# Mutations in a nanobody directed at YoeB from Leptotrichia trevisanii

The binder covers a largely helical surface of the putative mRNA interferase YoeB from Leptotrichia trevisanii, along with part of its N-terminal strand. Aromatic and aliphatic side chains lie among polar and charged ones. All structures and outcomes here are model predictions, and none comes from an experiment.

Target: MNINWNNKAWKEYVEWQSKDKKIVKKINEIIKDIQRNGNEGLNKSETLRHGLSGYWSRRITDRHRFIYKLTENEIVIIACANHYK

Starting nanobody, numbered sequentially: EVQLQASGGGFVQPGGSLRLSCAASGSNFGVYPVGWFRQAPGKEREFVSAIRGFPSGSSYYADSVKGRFTISRDNSKNTVYLQMNSLRAEDTATYYCAPLFIFSGEPDYDYWGQGTQVTVSS

Predicted complex (target, then binder):
Amino acid sequence: MNINWNNKAWKEYVEWQSKDKKIVKKINEIIKDIQRNGNEGLNKSETLRHGLSGYWSRRITDRHRFIYKLTENEIVIIACANHYK
Amino acid sequence: EVQLQASGGGFVQPGGSLRLSCAASGSNFGVYPVGWFRQAPGKEREFVSAIRGFPSGSSYYADSVKGRFTISRDNSKNTVYLQMNSLRAEDTATYYCAPLFIFSGEPDYDYWGQGTQVTVSS
Repeated sequence: MNINWNNKAWKEYVEWQSKDKKIVKKINEIIKDIQRNGNEGLNKSETLRHGLSGYWSRRITDRHRFIYKLTENEIVIIACANHYK
Repeated sequence: EVQLQASGGGFVQPGGSLRLSCAASGSNFGVYPVGWFRQAPGKEREFVSAIRGFPSGSSYYADSVKGRFTISRDNSKNTVYLQMNSLRAEDTATYYCAPLFIFSGEPDYDYWGQGTQVTVSS
């Protein structure tokens, strides 16, 4: 299954590599779980409301979310920091 | 399973240059983002640079190496490169390369091979 980062999410992910290794570890666990279990994995996935229909959210921390779309062959990641709006 | 091997380290004077290689065995290397990391004795491993896979390999650099290091990839050779210019003593470390999201747990230095030693000394 391919991993497709939009530019914003890619920037957030590589910044975490320098800022907080625990966040990187959690993001990597989320990706691995999605690859294995899709939206029905061990962590709860929720559809986003208001303007991002078709996207799913996983919790990284209280403040940070992993936002993605799952297709047949691809995980499209659009955010992995912050949780405003 | 993807296995990566870093090579190209050596001894170099301050201000000099080296080019490291990260060669992959296995399939699907071109789709994975690859990162370079380094570890000096007695210090934690630190992130150096990363490059995205398909469709276009955008790059990212830690602040300590911006403007001096350039990451690139050649998918025909399944290899990522780190061109290190204007080297300084603080760049002395063992350098490792890895696919970024394989580290779903603790870093596993033995899993990624021995790395390649870069020593910047007069």

At the start, binder P33, A50, R52 and L100 surround target W10, while CDR3 reaches target I3, Y13, N28 and I31. The framework meets target V14, E15, Q17 and K21. Every mutation is in the binder, and each candidate is built on the best design so far.

## P33D

When it comes to P33D, predicted binding gets much worse. The CDR1 proline rests against target W10, and the mutant has no reliable pose. A carboxylate is probably a poor substitute for a nonpolar ring beside the indole.

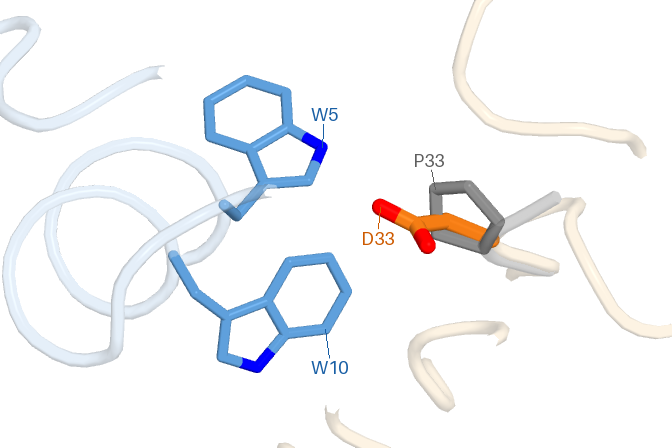
P33D beside target W5 and W10, with the old side chain gray, the new one orange and target residues blue. Here and below, any dashes link polar atoms that lie close in one sampled model; some don't hold up in repeat predictions, and the text doesn't count them.

## A50G, S58R and F103Y

The change to A50G, S58R and F103Y loosens the predicted hold. In CDR2, A50 packs against target W10 and S58 grazes it, while the backbone of F103 in CDR3 hydrogen-bonds to target N28. Losing the alanine's methyl group may matter, but the candidate's placement is too uncertain to tell.

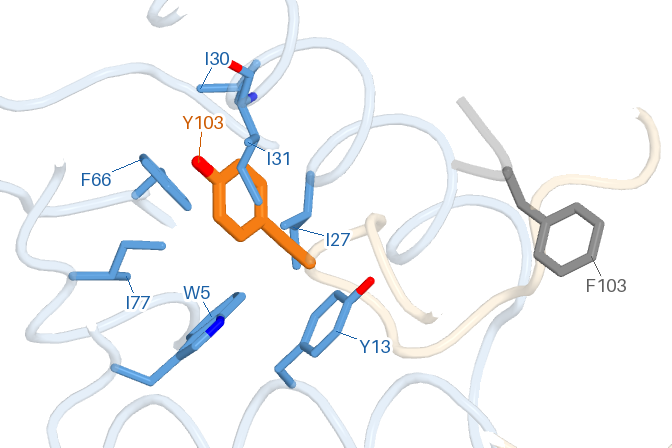
F103Y with target W5, Y13, I27 and I31.

## P33W, R52Q and S58F

With P33W, R52Q and S58F in place, the binder is predicted to fall far short of the best design so far. R52 in CDR2 lies against target W10 and hydrogen-bonds to target N7 and the W5 backbone. No dependable pose emerges. Glutamine may lack the reach, or two new aromatics may crowd the site.

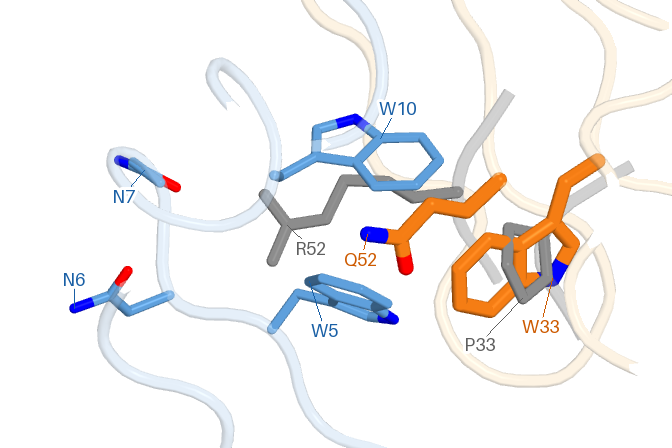
R52Q and P33W with target W5, N7 and W10.

## R52K, F101L and G105N

The R52K, F101L and G105N mutant should bind less avidly. In CDR3, F101 contacts target I3, N28 and I31, whereas G105 has no stable partner. Lysine keeps the charge of R52 but lacks its branched hydrogen-bonding group, a possible cause that the unresolved pose cannot confirm.

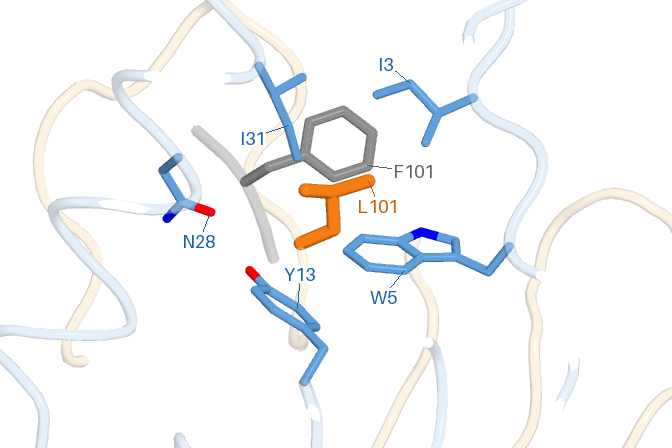
F101L with target I3, Y13, N28 and I31.

## A50Y, S58I and L100T

If A50Y, S58I and L100T were made, binding would be expected to suffer severely. L100 in CDR3 touches target W10 and Y13, and its backbone hydrogen-bonds to Y13. The candidate cannot be placed reliably. All three mutations reshape the surroundings of target W10, where tyrosine may not fit in an alanine's space.

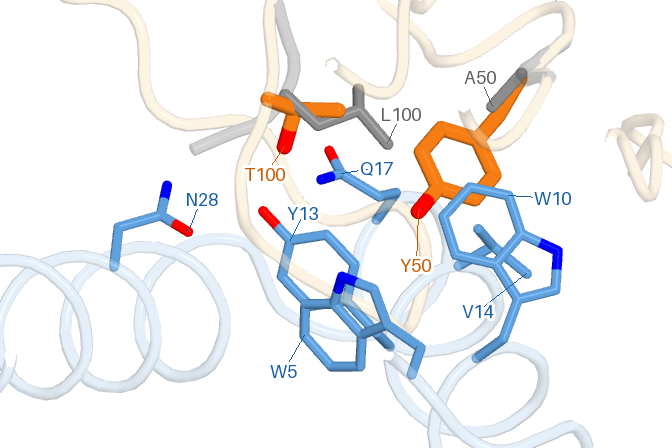
L100T and A50Y with target W10, Y13 and V14.

## P33W, R52M and F101N

For P33W, R52M and F101N, predicted binding gets much worse, and the binding geometry is undetermined. Methionine cannot reproduce the side-chain hydrogen bonds of R52, tryptophan adds bulk by target W10, and asparagine brings polarity toward target I3 and I31. Any of these could contribute.

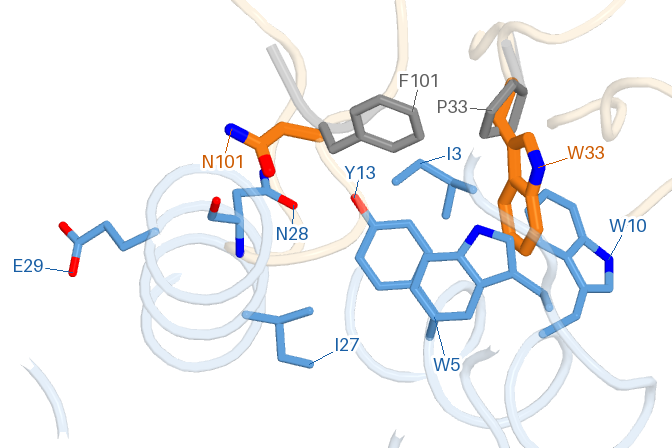
F101N and P33W with target I3, W5, W10 and Y13.

## L100Y

The effect of L100Y on the modelled hold is a much looser one. No trustworthy arrangement replaces the leucine's contacts with target W10 and Y13. This single mutation suggests that the space beside those rings does not suit a larger, stiffer side chain.

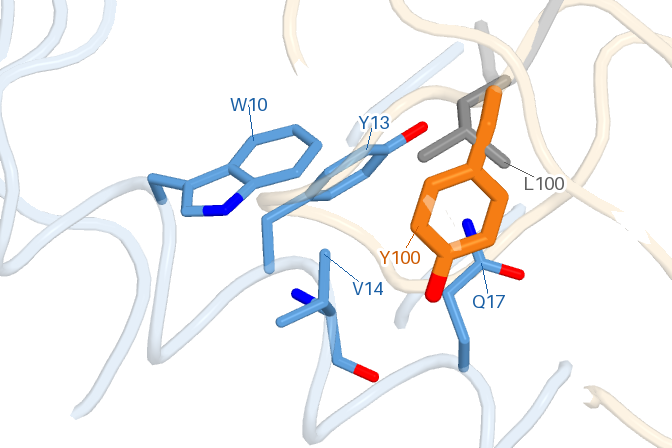
L100Y with target W10, Y13, V14 and Q17.

## R52H, S58T and F101Y

With R52H, S58T and F101Y, the binder underperforms the best design so far in the prediction. Histidine may be too short to span target W5, N7 and W10 as arginine does, and tyrosine adds a hydroxyl near the target's isoleucines. Without a settled pose, the cause remains open.

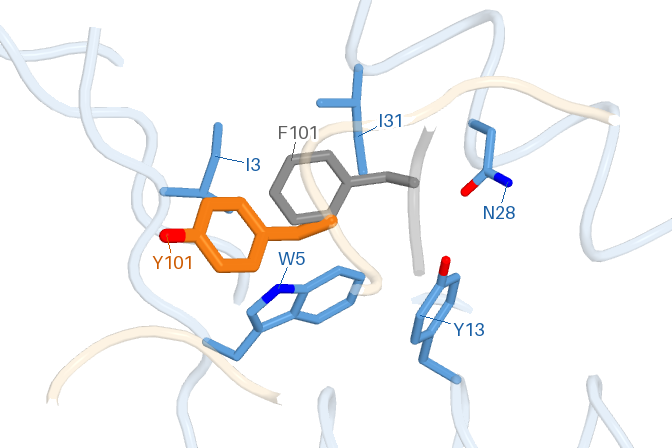
F101Y with target I3, Y13, N28 and I31.

## P33D, F101G and I102L

The P33D, F101G and I102L mutant should bind less avidly, and its position on the target is unclear. It removes the rings facing target W10 and I31, while I102 in CDR3 has no persistent contact to lose. P33D is unfavorable alone and could account for the decline, though the smaller loss here is unexplained.

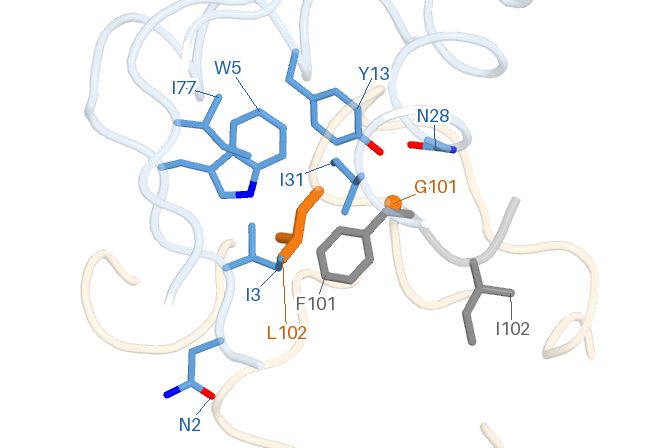
F101G and I102L with target I3, Y13, N28 and I31.

## R52D, L100P and F103K

If R52D, L100P and F103K were made, predicted binding would be badly compromised. Aspartate shortens residue 52 and reverses its charge, while proline removes the backbone NH of residue 100. Either could disturb contacts around target W10 and Y13, but no credible pose distinguishes their effects from that of F103K.

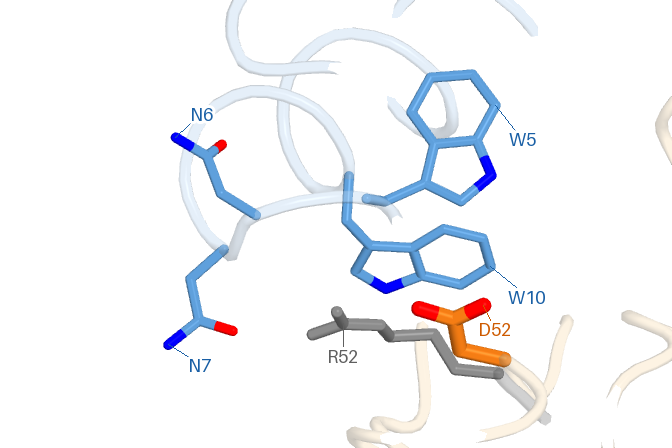
R52D with target W5, N6, N7 and W10.

## F101G

For F101G alone, predicted binding stays about where it was, and the mutation is not kept. Packing against target I3, N28 and I31 disappears, and the backbone hydrogen bond to target Y13 passes from binder L100 to G101. The phenyl ring thus seems dispensable, perhaps because the loop adjusts.

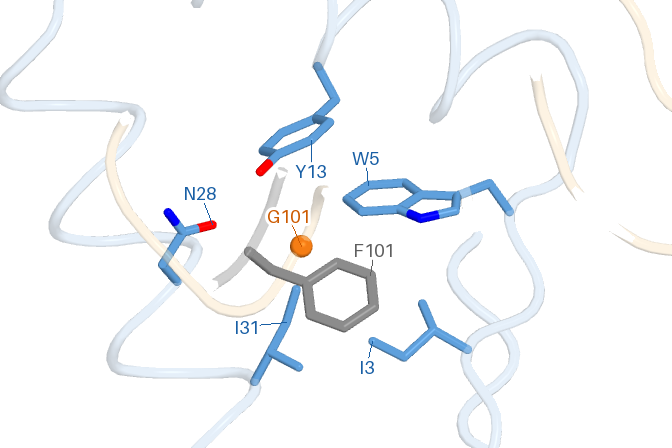
F101G with target I3, Y13, N28 and I31.

## V31S, F101M and S104P

The change to V31S, F101M and S104P tightens the predicted hold, and all three carry forward. M101 contacts target I3, W5, Y13 and I31 and takes over the backbone hydrogen bond to Y13 from L100, which also loses its packing against target W10. P104 brushes target K25, as serine did, and now N28 too. Residue 31 in CDR1 has no lasting contact before or after. Flexible methionine may fit the hydrophobic patch well and proline may steady CDR3, but their effects are not separated.

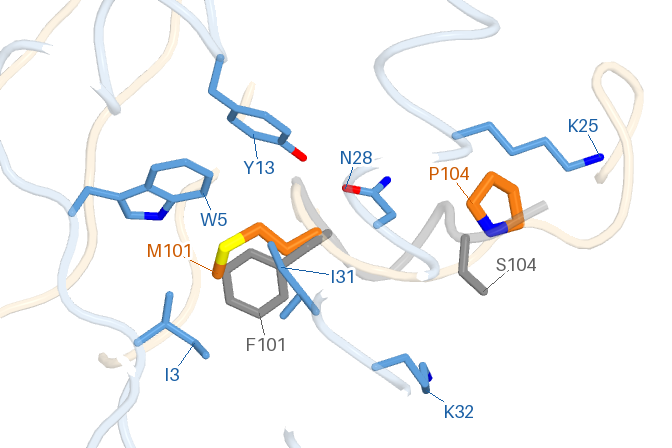
F101M and S104P with target I3, W5, Y13, K25 and I31.

## P33I, A50L and F103L

With P33I, A50L and F103L in place, the binder is predicted to trail the best design so far by a wide margin. In that design F103 lies against target K25 and E29. The candidate gives no reliable pose. Although all three replacements are hydrophobic, the branched side chains at 33 and 50 may crowd target W10.

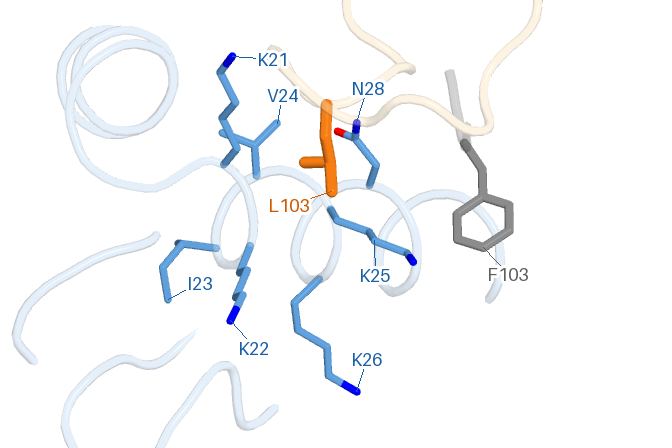
F103L with target K21, V24, K25 and N28.

## M101P

The M101P mutant should bind more avidly, and it becomes the best design so far. Proline contacts target I3, N28 and I31, giving up methionine's packing against W5 and Y13 and its backbone hydrogen bond. Binder F103 gains contact with target I31. The ring may hold CDR3 in a favorable shape that outweighs the lost contacts.

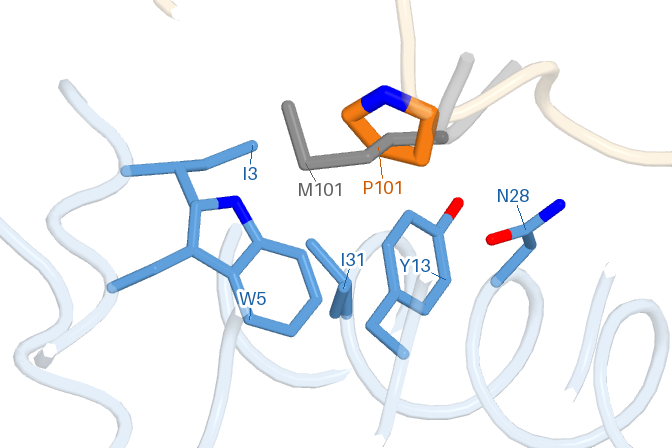
M101P with target I3, Y13, N28 and I31.

## G30E, S56Q and I102Y

If G30E, S56Q and I102Y were made, binding would be expected to improve, so all three are retained. Residue 30 in CDR1 still has no regular partner, and Q56 in CDR2 gains only a glancing contact with target N7. Y102 keeps the backbone hydrogen bond to target N28 that I102 has acquired by this stage. These contacts do little to explain the gain.

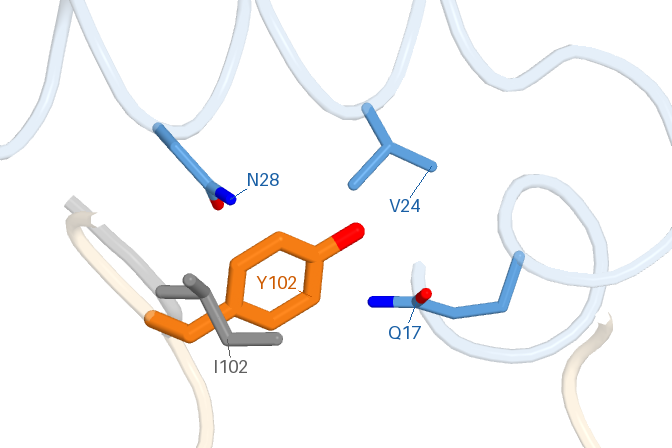
I102Y with target Q17, V24 and N28.

## N28I, R52G and P101K

When it comes to N28I, R52G and P101K, predicted binding gets much worse, with no well-defined pose. The binder's own N28, in CDR1, only skims target N2. The likelier causes are removal of the arginine that bridges target W5, N7 and W10, and a new charge beside target I3 and I31.

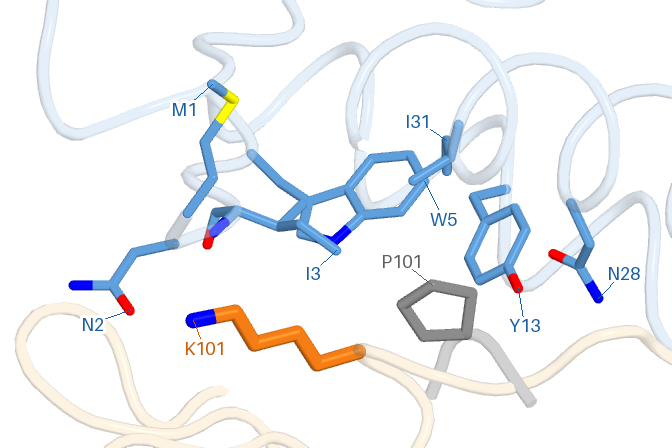
P101K with target I3, W5, Y13 and I31.

## P33Y, P101G and F103D

The change to P33Y, P101G and F103D greatly loosens the modelled hold. Beforehand, P33 meets target W10, P101 meets target I3, N28 and I31, and F103 meets target N28 and K32. The new contacts cannot be established. Crowding at 33, a floppier CDR3 and loss of the phenyl ring are all plausible contributors.

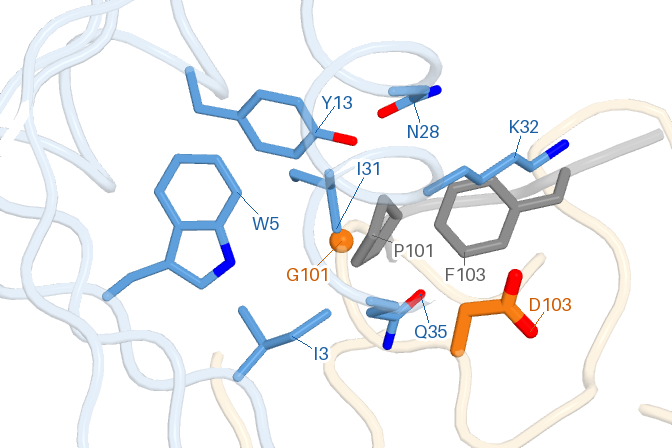
P101G and F103D with target I3, N28, I31 and K32.

## The final design and what the target favors

The best design overall carries G30E, V31S, S56Q, F101P, I102Y and S104P. It is predicted to bind far better than the starting nanobody, with moderate confidence in the interface.

Final sequence: EVQLQASGGGFVQPGGSLRLSCAASGSNFESYPVGWFRQAPGKEREFVSAIRGFPQGSSYYADSVKGRFTISRDNSKNTVYLQMNSLRAEDTATYYCAPLPYFPGEPDYDYWGQGTQVTVSS

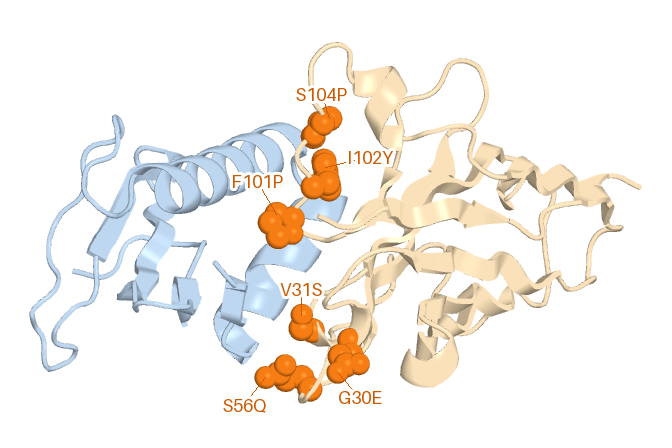
The final complex, with the target pale blue, the binder pale orange and side chains that differ from the start as orange spheres.

Around target W10, the predictions favor compact, nonpolar P33 and A50, with R52 packing against the indole and hydrogen-bonding to target N7 and the W5 backbone. Every candidate that replaces one of these fares worse, although only P33D is tested alone.

At the patch formed by target I3, N28 and I31, the predictions favor proline at binder position 101, where shape seems to matter more than size. Beside it, the Y102 backbone hydrogen-bonds to target N28, and the F103 ring lies against target N28 and K32.

The framework, never mutated here, completes the interface. Aromatic F37 and F47 meet target Q17, and Y60 covers target V14 and E15. Target K21 forms a salt bridge with acidic E44 and a hydrogen bond with the R45 backbone.

The clearest things to avoid in these predictions are aspartate at 33 and tyrosine at 100. Combined mutations also argue, less directly, against bulk at 33 or 50, replacement of R52 or F103, and charge at 101.